# Nanobody mutations at an N-formylglutamate amidohydrolase interface

The target is N-formylglutamate amidohydrolase from Actinomycetota.

Target sequence: MPPTSRDAFTFDGEWTGQLVTTAIHTGHDLRAETARHMVLDESTRLREEDPFTDLIGAACPARVVVHRSRFEVDLNRERDEAVYRRPEDCWGLEVWDETPLPDDVTEGSLAVHDAFYAELGARLDEVAARGPFVLYDVHSYNHRRDGADEPEGPSEDNPEVNVGTGSLDRNRWGHVVDTFMSTLAGTDTAGGEIDVRENVRFKGAHLCAWVHDRYPDHGVALALEFKKTYMDEWTGEPDAARIAVLAQALGETVEPVLRSLGSPGRPR

Starting nanobody, numbered sequentially along the chain: QLQLVESGGGLVQAGGSMRLSCAASGSITGFYMGWHRQAPGKQRELVAAINGGLTYYDDSVKGRFTISRDNTKNTVYLQMNSLKVEDTAVYYCARLIDLDTKEYYWGQGTQVTVSS

Computed backbone of the complex, before any changes:
């Protein structure tokens, strides 16, 4: 059944606290009108989505999960750019059987963008009314783009977790970022410490910028990019054990991060 | 910061061939690489891209241009055959950083001029 705007995303968990998690690229769903026009094959589409990032965020208290593929509507872009129109918008991929898409197909996708930001805004207004809050915007990225049997990209360019803070006021909220990074890196398993670095590859995009613009005194949004060590980029197969490790590690940051949020941006 | 340096441009007769090279100051392994061009008075346009095992070509160059890469040399190539006057442009090498922000590392560009 092709979903409506209501079926495109889910707001779940407990929204009485001051930490929210979004997984806006985890979805793989297409509505019938979009699917009819798509020439991009399923495996390539999945490879450029962020599968299982909803699971990485599952231990966090308030959660937003987007079920629609970024190739139908990219919620990490401004409304006018949320539907890919040309190969330049999407890694040189040919997505559609005609360019431009019919207006009614495009407007159907943009309606999801409108509904998402309207509901997110309404929910975050209530959160912000209680004080400062933190948003984890959970994404993942490819490090083996050259082929299934080819070497991964170098670790110097590819942290296991990239923390994007490009739109964040670090003078004000840097201690929250530092607490997040040290806590996540310090949460370890038999595989060693997690390589957590800031702004190495990604600085964050529209969702985090939107939070910071709407909530300049209250919102601390972290654009989190997990390297796809938790799945095979080429087969799509998850590593359930690794996903669980990352989910636990992210969940363990919640209390220390919220505690740091109650402190001023200056040392005592 | 990654630097990209294009070479191989110049003047060529219509129907001729030319090969562009793009040398990167760091690794290109695992990254999308592309060639763009900008003709006078026009917007920059994607000509060819290589992303994993997949290649893309603009319709105006399909069958005439071939993109390739050598990761051991951190170099991307554009082989241009059967050149036409309308291929005249500055050609830029690009490595994608983040699609959501449309951030790329760009080269300085190399001029290709096709005379009739």
């Amino acid at each position: 059944m092709p979903p409506t705007s209501r079926d495109a995303f889910t707001f779940d968990g407990e929204w009485t606290g001051q930490l929210v998690t979004t997984a806006i690229h985890t979805g793989h769903d297409l509505r019938a009108e979009t699917a009819r026009h798509m020439v991009l094959d399923e495996s390539t589409r999945l490879r450029e989505e962020d599968p299982f990032t909803d699971l990485i965020g599952a231990a966090c208290p308030a959660r937003v999960v987007v079920h629609r593929s970024r190739f139908e509507v990219d919620l990490n872009r401004e409304r006018d750019e949320a539907v890919y129109r040309r190969p330049e918008d999407c890694w040189g991929l040919e997505v559609w059987d005609e360019t431009p898409l019919p207006d009614d197909v495009t407007e159907g996708s943009l309606a999801v963008h409108d509904a998402f930001y309207a509901e997110l805004g309404a929910r975050l207004d209530e959160v912000a009314a209680r004080g400062p809050f933190v948003l984890y915007d959970v994404h993942s990225y490819n490090h083996r783009r050259d082929g299934a049997d080819e070497p991964e990209g170098p670790s110097e360019d590819n942290p296991e977790v990239n923390v994007g803070t490009g739109s964040l006021d670090r003078n004000r909220w840097g201690h929250v970022v530092d607490t997040f990074m040290s806590t996540l890196a310090g949460t370890d398993t038999a595989g060693g410490e997690i390589d957590v670095r800031e702004n190495v590859r990604f600085k964050g995009a529209h969702l985090c910028a939107w939070v910071h613009d709407r909530y300049p005194d209250h919102g601390v949004a972290l654009a989190l990019e997990f390297k796809k060590t938790y799945m095979d980029e080429w087969t799509g197969e998850p590593d359930a054990a690794r996903i669980a490790v990352l989910a636990q590690a992210l969940g363990e940051t919640v209390e220390p991060v919220l505690r740091s949020l109650g402190s001023p941006g200056r040392p005592r | 910061q990654l630097q990209l340096v294009e070479s191989g441009g110049g003047l060529v007769q219509a129907g001729g061939s030319m090969r562009l090279s793009c040398a990167a100051s760091g690794s290109i392994t695992g990254f999308y690489m592309g060639w763009h061009r900008q003709a006078p008075g026009k917007q920059r346009e994607l000509v060819a891209a290589i992303n994993g095992g997949l290649t893309y070509y603009d319709d105006s160059v399909k069958g005439r241009f071939t993109i390739s890469r050598d990761n051991t040399k951190n170099t991307v190539y554009l082989q241009m055959n059967s050149l036409k006057v309308e291929d005249t442009a500055v050609y830029y090498c690009a490595r994608l950083i983040d699609l959501d922000t449309k951030e790329y590392y760009w080269g300085q560009g190399t001029q290709v001029t096709v005379s009739s």

All structures and binding changes here are computed predictions, not experimental observations.

## The CDR2 and CDR3 loops

The predicted outcome of G52D+L99S for engagement of the target is essentially no change. Binder D52, in CDR2, forms salt bridges with target R47 and R145 but sits near the like-charged E48. In CDR3, S99 gains a hydrogen bond to target R70 while giving up leucine's contacts with D89 and C90. The gains and losses may cancel, and the starting design stays.

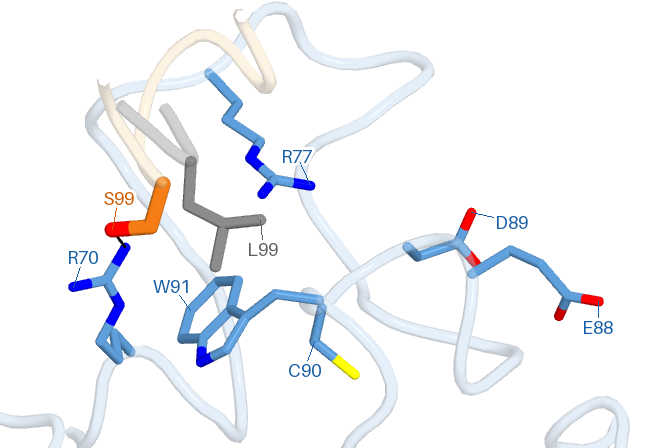
L99S beside target R70, R77 and W91, with the old side chain in gray, the new one in orange and target residues in blue. Only one of the repeated predictions is pictured each time, with dashes for its possible hydrogen bonds; the text counts only contacts that most of the models share.

Against the best design so far, G53H+T101L is predicted to leave binding about the same. Binder H53 only grazes the target, as the glycine does, and L101 extends an existing contact with target A205 to G204. The extra bulk seems to find little to grip, and neither mutation is kept.

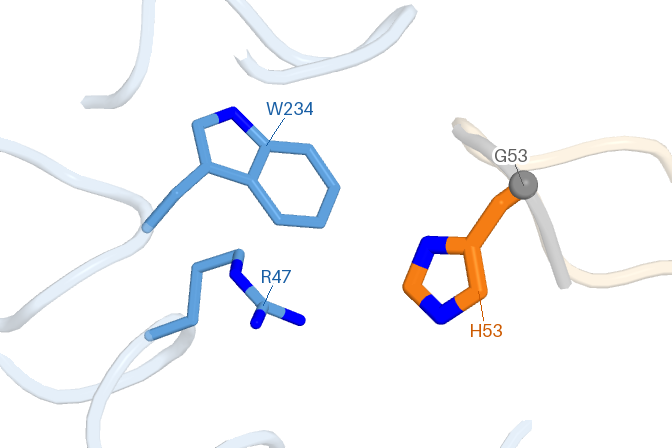
G53H with target R47 and W234.

Consider Y56S+D98K. It is predicted to hurt binding badly. The mutant removes the binder ring that rests against target P87, G92 and E94, and reverses a charge next to target F202. Its placement on the target cannot be modelled reliably, so the new contacts are unknown, and it is dropped.

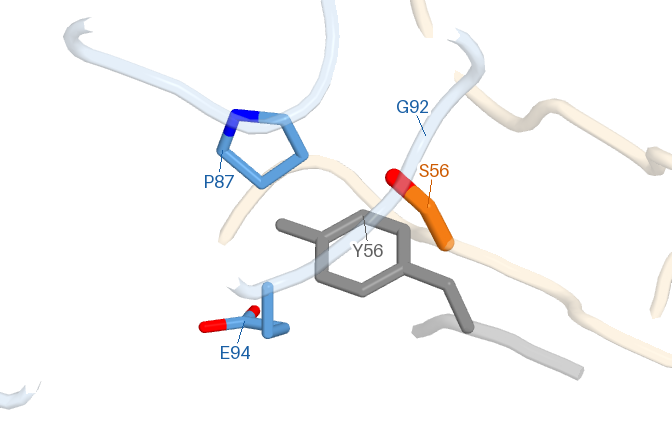
Y56S with target P87, G92 and E94.

Predicted affinity after N51D+L54Y is improved. In CDR2, D51 turns a hydrogen bond with target R145 into a salt bridge, despite the nearby target E48. Where binder L54 hardly reaches the surface, Y54 lies against target G92 and L93 and hydrogen-bonds to the G92 backbone. Binder Y32 also gains a bond to the backbone of target W91. Either mutation could be responsible, and both are carried forward.

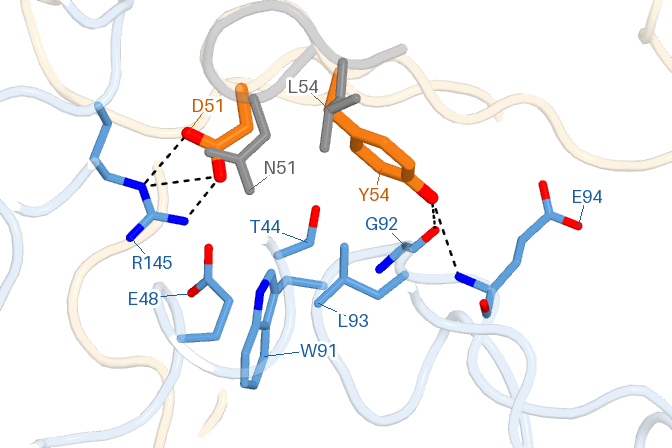
N51D+L54Y among target E48, G92, L93 and R145.

## Around target W91 and R145

The binding outlook for Y32F+D98N is, by prediction, strongly negative. In CDR1, F32 still leans on target W91 but lacks the hydroxyl that bonds to its backbone. Binder N98 trades contact with target F202 for a hydrogen bond to the G204 backbone. The missing hydroxyl, the missing charge or both may matter, and the mutant is discarded.

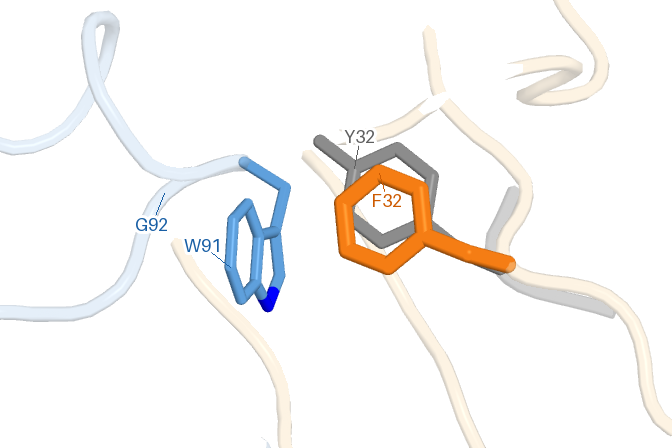
Y32F beside target W91 and G92.

Next to the best design so far, Y54L+L96K is expected to bind worse. Restoring leucine at binder position 54 gives up the close fit to target G92 and L93, while K96 in CDR3 finds no lasting partner. The bond from binder Y32 to target W91 also disappears. Y54 and L96 stay in the binder.

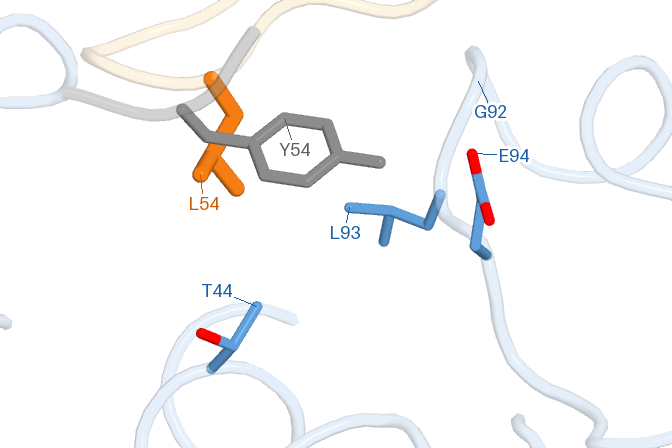
Y54L with target T44, G92 and L93.

The computed outcome of F31D+L99E is an improvement. Binder E99 retains leucine's contact with target W91 and its backbone bond to R77, and adds a salt bridge to R145. Glutamate plausibly suits this spot because its carbon stem can lie along the tryptophan while its tip reaches the arginine. In CDR1, D31 surrenders phenylalanine's contacts with target D157 and R201, but the backbone of binder I97 now bonds to that arginine. Both mutations join the best design so far.

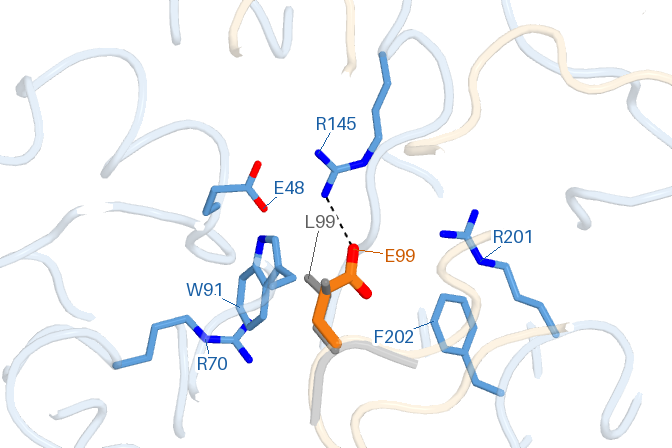
L99E among target E48, W91 and R145.

Against that design, G52W+E99K is predicted to make a poorer binder. W52 spreads over target R145, D146, G147 and W234. Binder K99 pairs with target E48, but loses the bridge to R145 and puts positive charge near both that arginine and R70. Repulsion may outweigh the added surface, though the tryptophan could carry its own cost. Neither is kept.

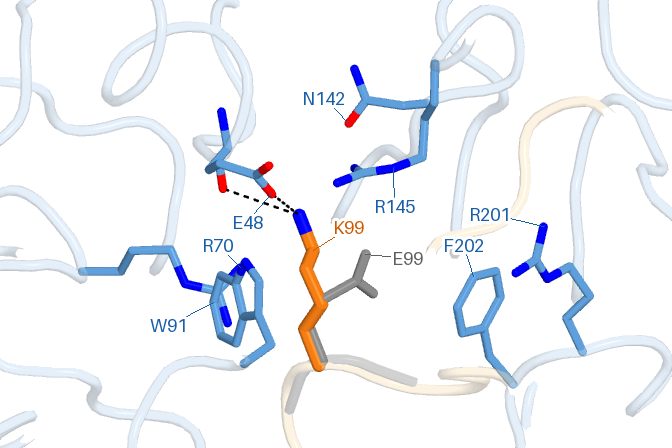
E99K with target E48, R70 and R145.

## The CDR2 face

Take Y54N+Y56K. It is expected to weaken binding. The two binder tyrosines cover target P87 and the stretch from G92 to E94, whereas N54 and K56 make only glancing contacts. This surface seems to suit broad rings better than a short amide and a flexible lysine, so the tyrosines remain.

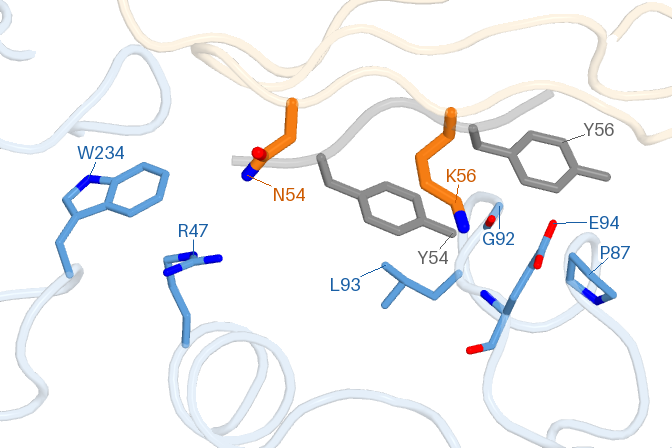
Y54N+Y56K with target P87, G92, L93 and E94.

Modelled affinity after G53Y+R95K is sharply reduced. Binder Y53 settles against target W234, but K95 in CDR3 fails to keep arginine's salt bridge with target D157. Binder T29 also leaves target P151, and binder Y32 loses its bond to target W91. The shorter lysine or a shift caused by the new ring could be to blame, and both are dropped.

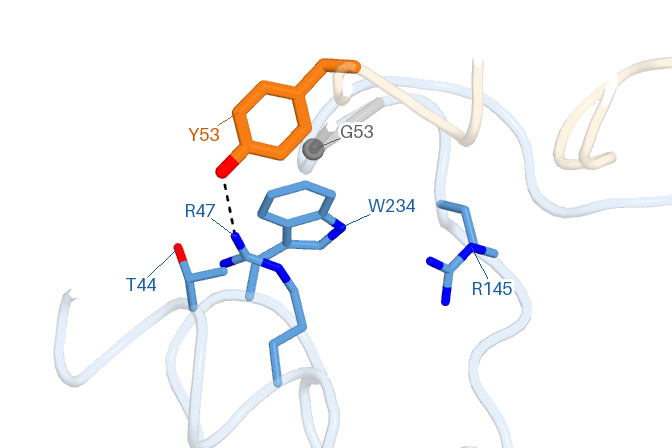
G53Y near target R47, R145 and W234, with the old binder overlaid on the new pose.

## The CDR3 tip

For E99D+D100S, the computed binding outlook is strongly negative. Binder D100 has a salt bridge to target R70 and a hydrogen bond to N76, while S100 retains only the backbone bond to target R77. The shortened D99 pairs with target R70 instead of R145. An acid beside R70 is evidently not enough to make up for these losses, and the mutant is set aside.

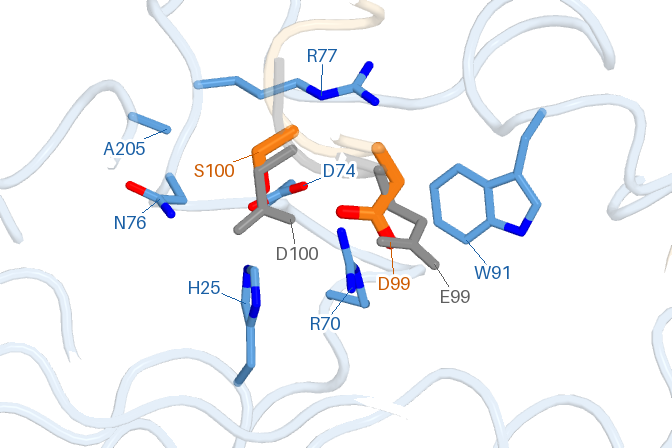
E99D+D100S among target R70, N76, R77 and W91.

Compared with the best design so far, I97A+D100H is predicted to bind far worse. Binder H100 nestles against target H25, H139 and A205 and bonds to E225, but forfeits the links to R70 and N76. Binder A97 loses isoleucine's hold on target R201. The new contacts apparently cannot replace the old ones, and neither mutation is retained.

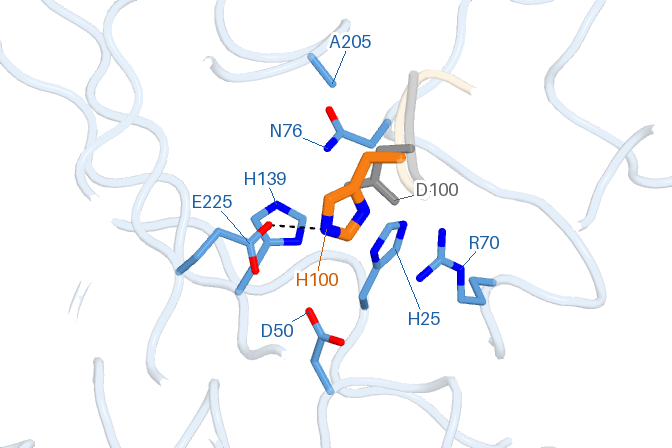
D100H with target H25, R70, N76, H139 and E225.

The predicted outcome of Y54N+K102G is a loss. Binder N54 again lets go of target G92 to E94, and G102 has no side chain to rest on target R77. Removing the lysine also removes a like charge beside that arginine, but any relief seems too small to compensate. The best design so far stands.

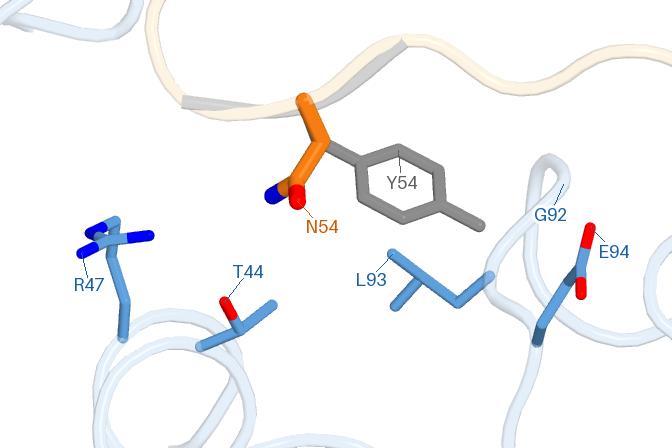
Y54N with target T44, R47, G92, L93 and E94.

Against the best design so far, D31S+T101P is predicted to make a much poorer binder. Binder position 31 has little contact either way, while P101 meets target R77 instead of A205, and binder I97 disengages from target R201. Proline restricts the backbone and may distort CDR3, although the serine's share is unknown. Both are dropped.

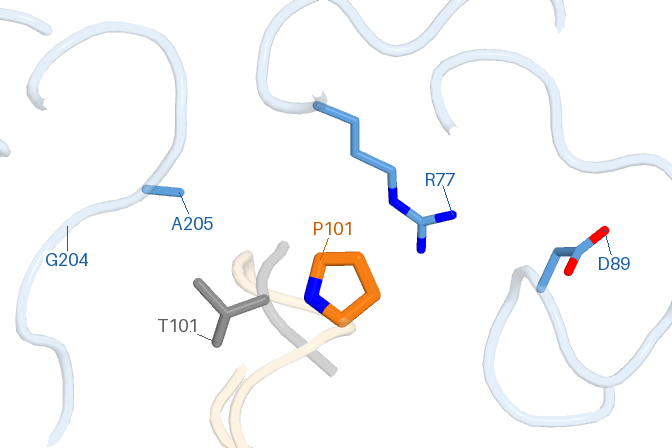
T101P with target R77, G204 and A205.

## CDR1 and the target's W91 to E94 loop

Consider T29I+Y54I. It is predicted to hurt binding. In CDR1, I29 touches target P151 just as threonine does. Binder I54 loses tyrosine's fit against target G92 and L93 and its bonds to the target backbone, which suggests that hydrophobic bulk alone is insufficient there. The mutant is not carried forward.

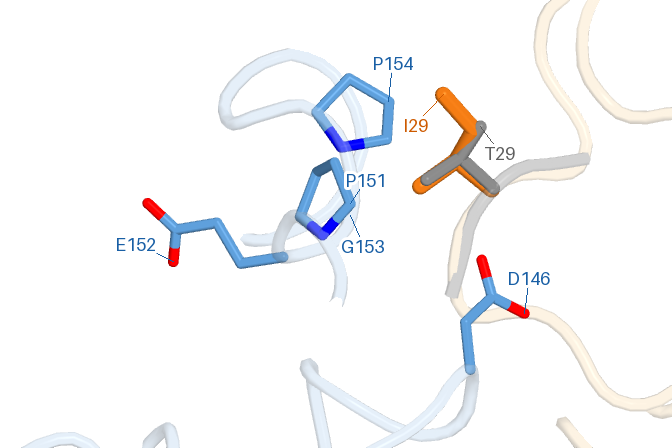
T29I beside target D146 and P151 to P154.

Expected affinity after Y54N+E99S is reduced. Binder S99 still touches target W91 and keeps the backbone bond to R77, but cannot form the salt bridge to R145. Binder N54 once more leaves the target loop, so the cost of serine cannot be separated out. The binder keeps Y54 and E99.

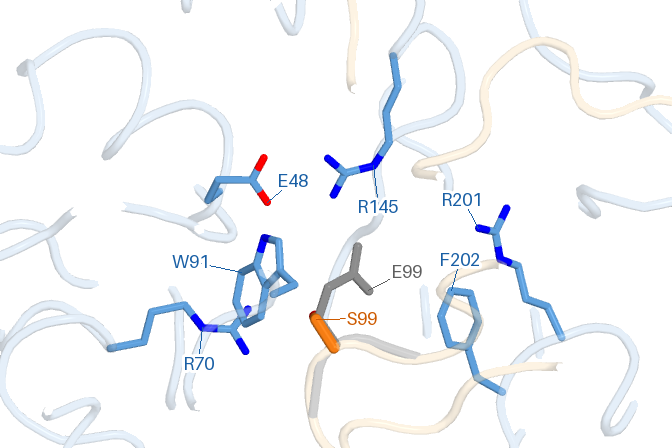
E99S with target E48, W91 and R145.

The modelled binding outlook for T29I+Y32H is positive. Binder I29 stays against target P151, and H32 preserves both of tyrosine's roles, touching target W91 and bonding to its backbone. Elsewhere, binder L46 gains contact with target E88, while binder Y54 loses its bond to target E94. These small shifts do not clearly explain the gain. Both mutations are kept.

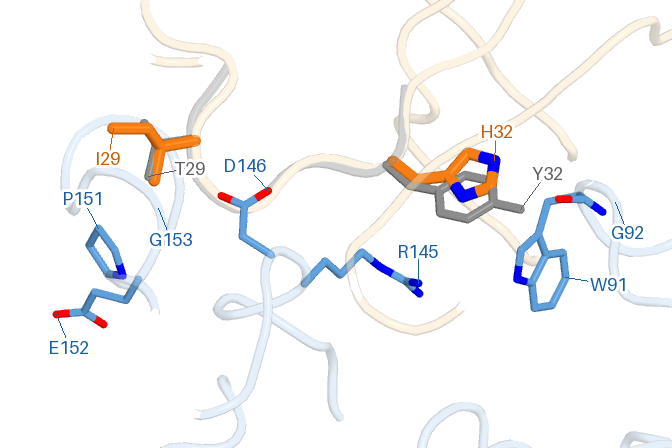
T29I+Y32H with target W91, G92 and P151.

## The whole interface

The best design overall carries T29I+F31D+Y32H+N51D+L54Y+L99E. It is predicted to bind far better than the starting nanobody, and its interface is modelled with confidence.

Final sequence: QLQLVESGGGLVQAGGSMRLSCAASGSIIGDHMGWHRQAPGKQRELVAAIDGGYTYYDDSVKGRFTISRDNTKNTVYLQMNSLKVEDTAVYYCARLIDEDTKEYYWGQGTQVTVSS

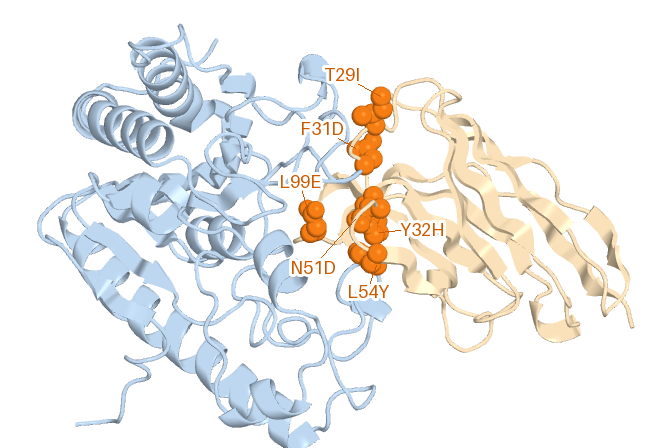
The final complex, with the target in pale blue, the binder in pale orange and side chains that differ from the start as orange spheres.

Because the mutations come in pairs, preferences at single positions are inferences. The predictions favor acidic binder side chains that reach the target's arginines: D51 and the longer E99 for target R145, and D100 for target R70 and the adjacent N76. Along the target's W91 to E94 loop, they favor rings with polar groups: histidine or tyrosine at binder position 32, and tyrosines at 54 and 56. In the final model, binder H32 and Y54 both bond to the backbone of target W91.

The predictions also favor retaining binder R95, I97 and D98, which face target D157, R201 and F202. They argue against lysine or a shorter acid at binder position 99, losing the carboxylate at 100, proline at 101, a ring that cannot hydrogen-bond at 32, and non-aromatic side chains at 54 or 56.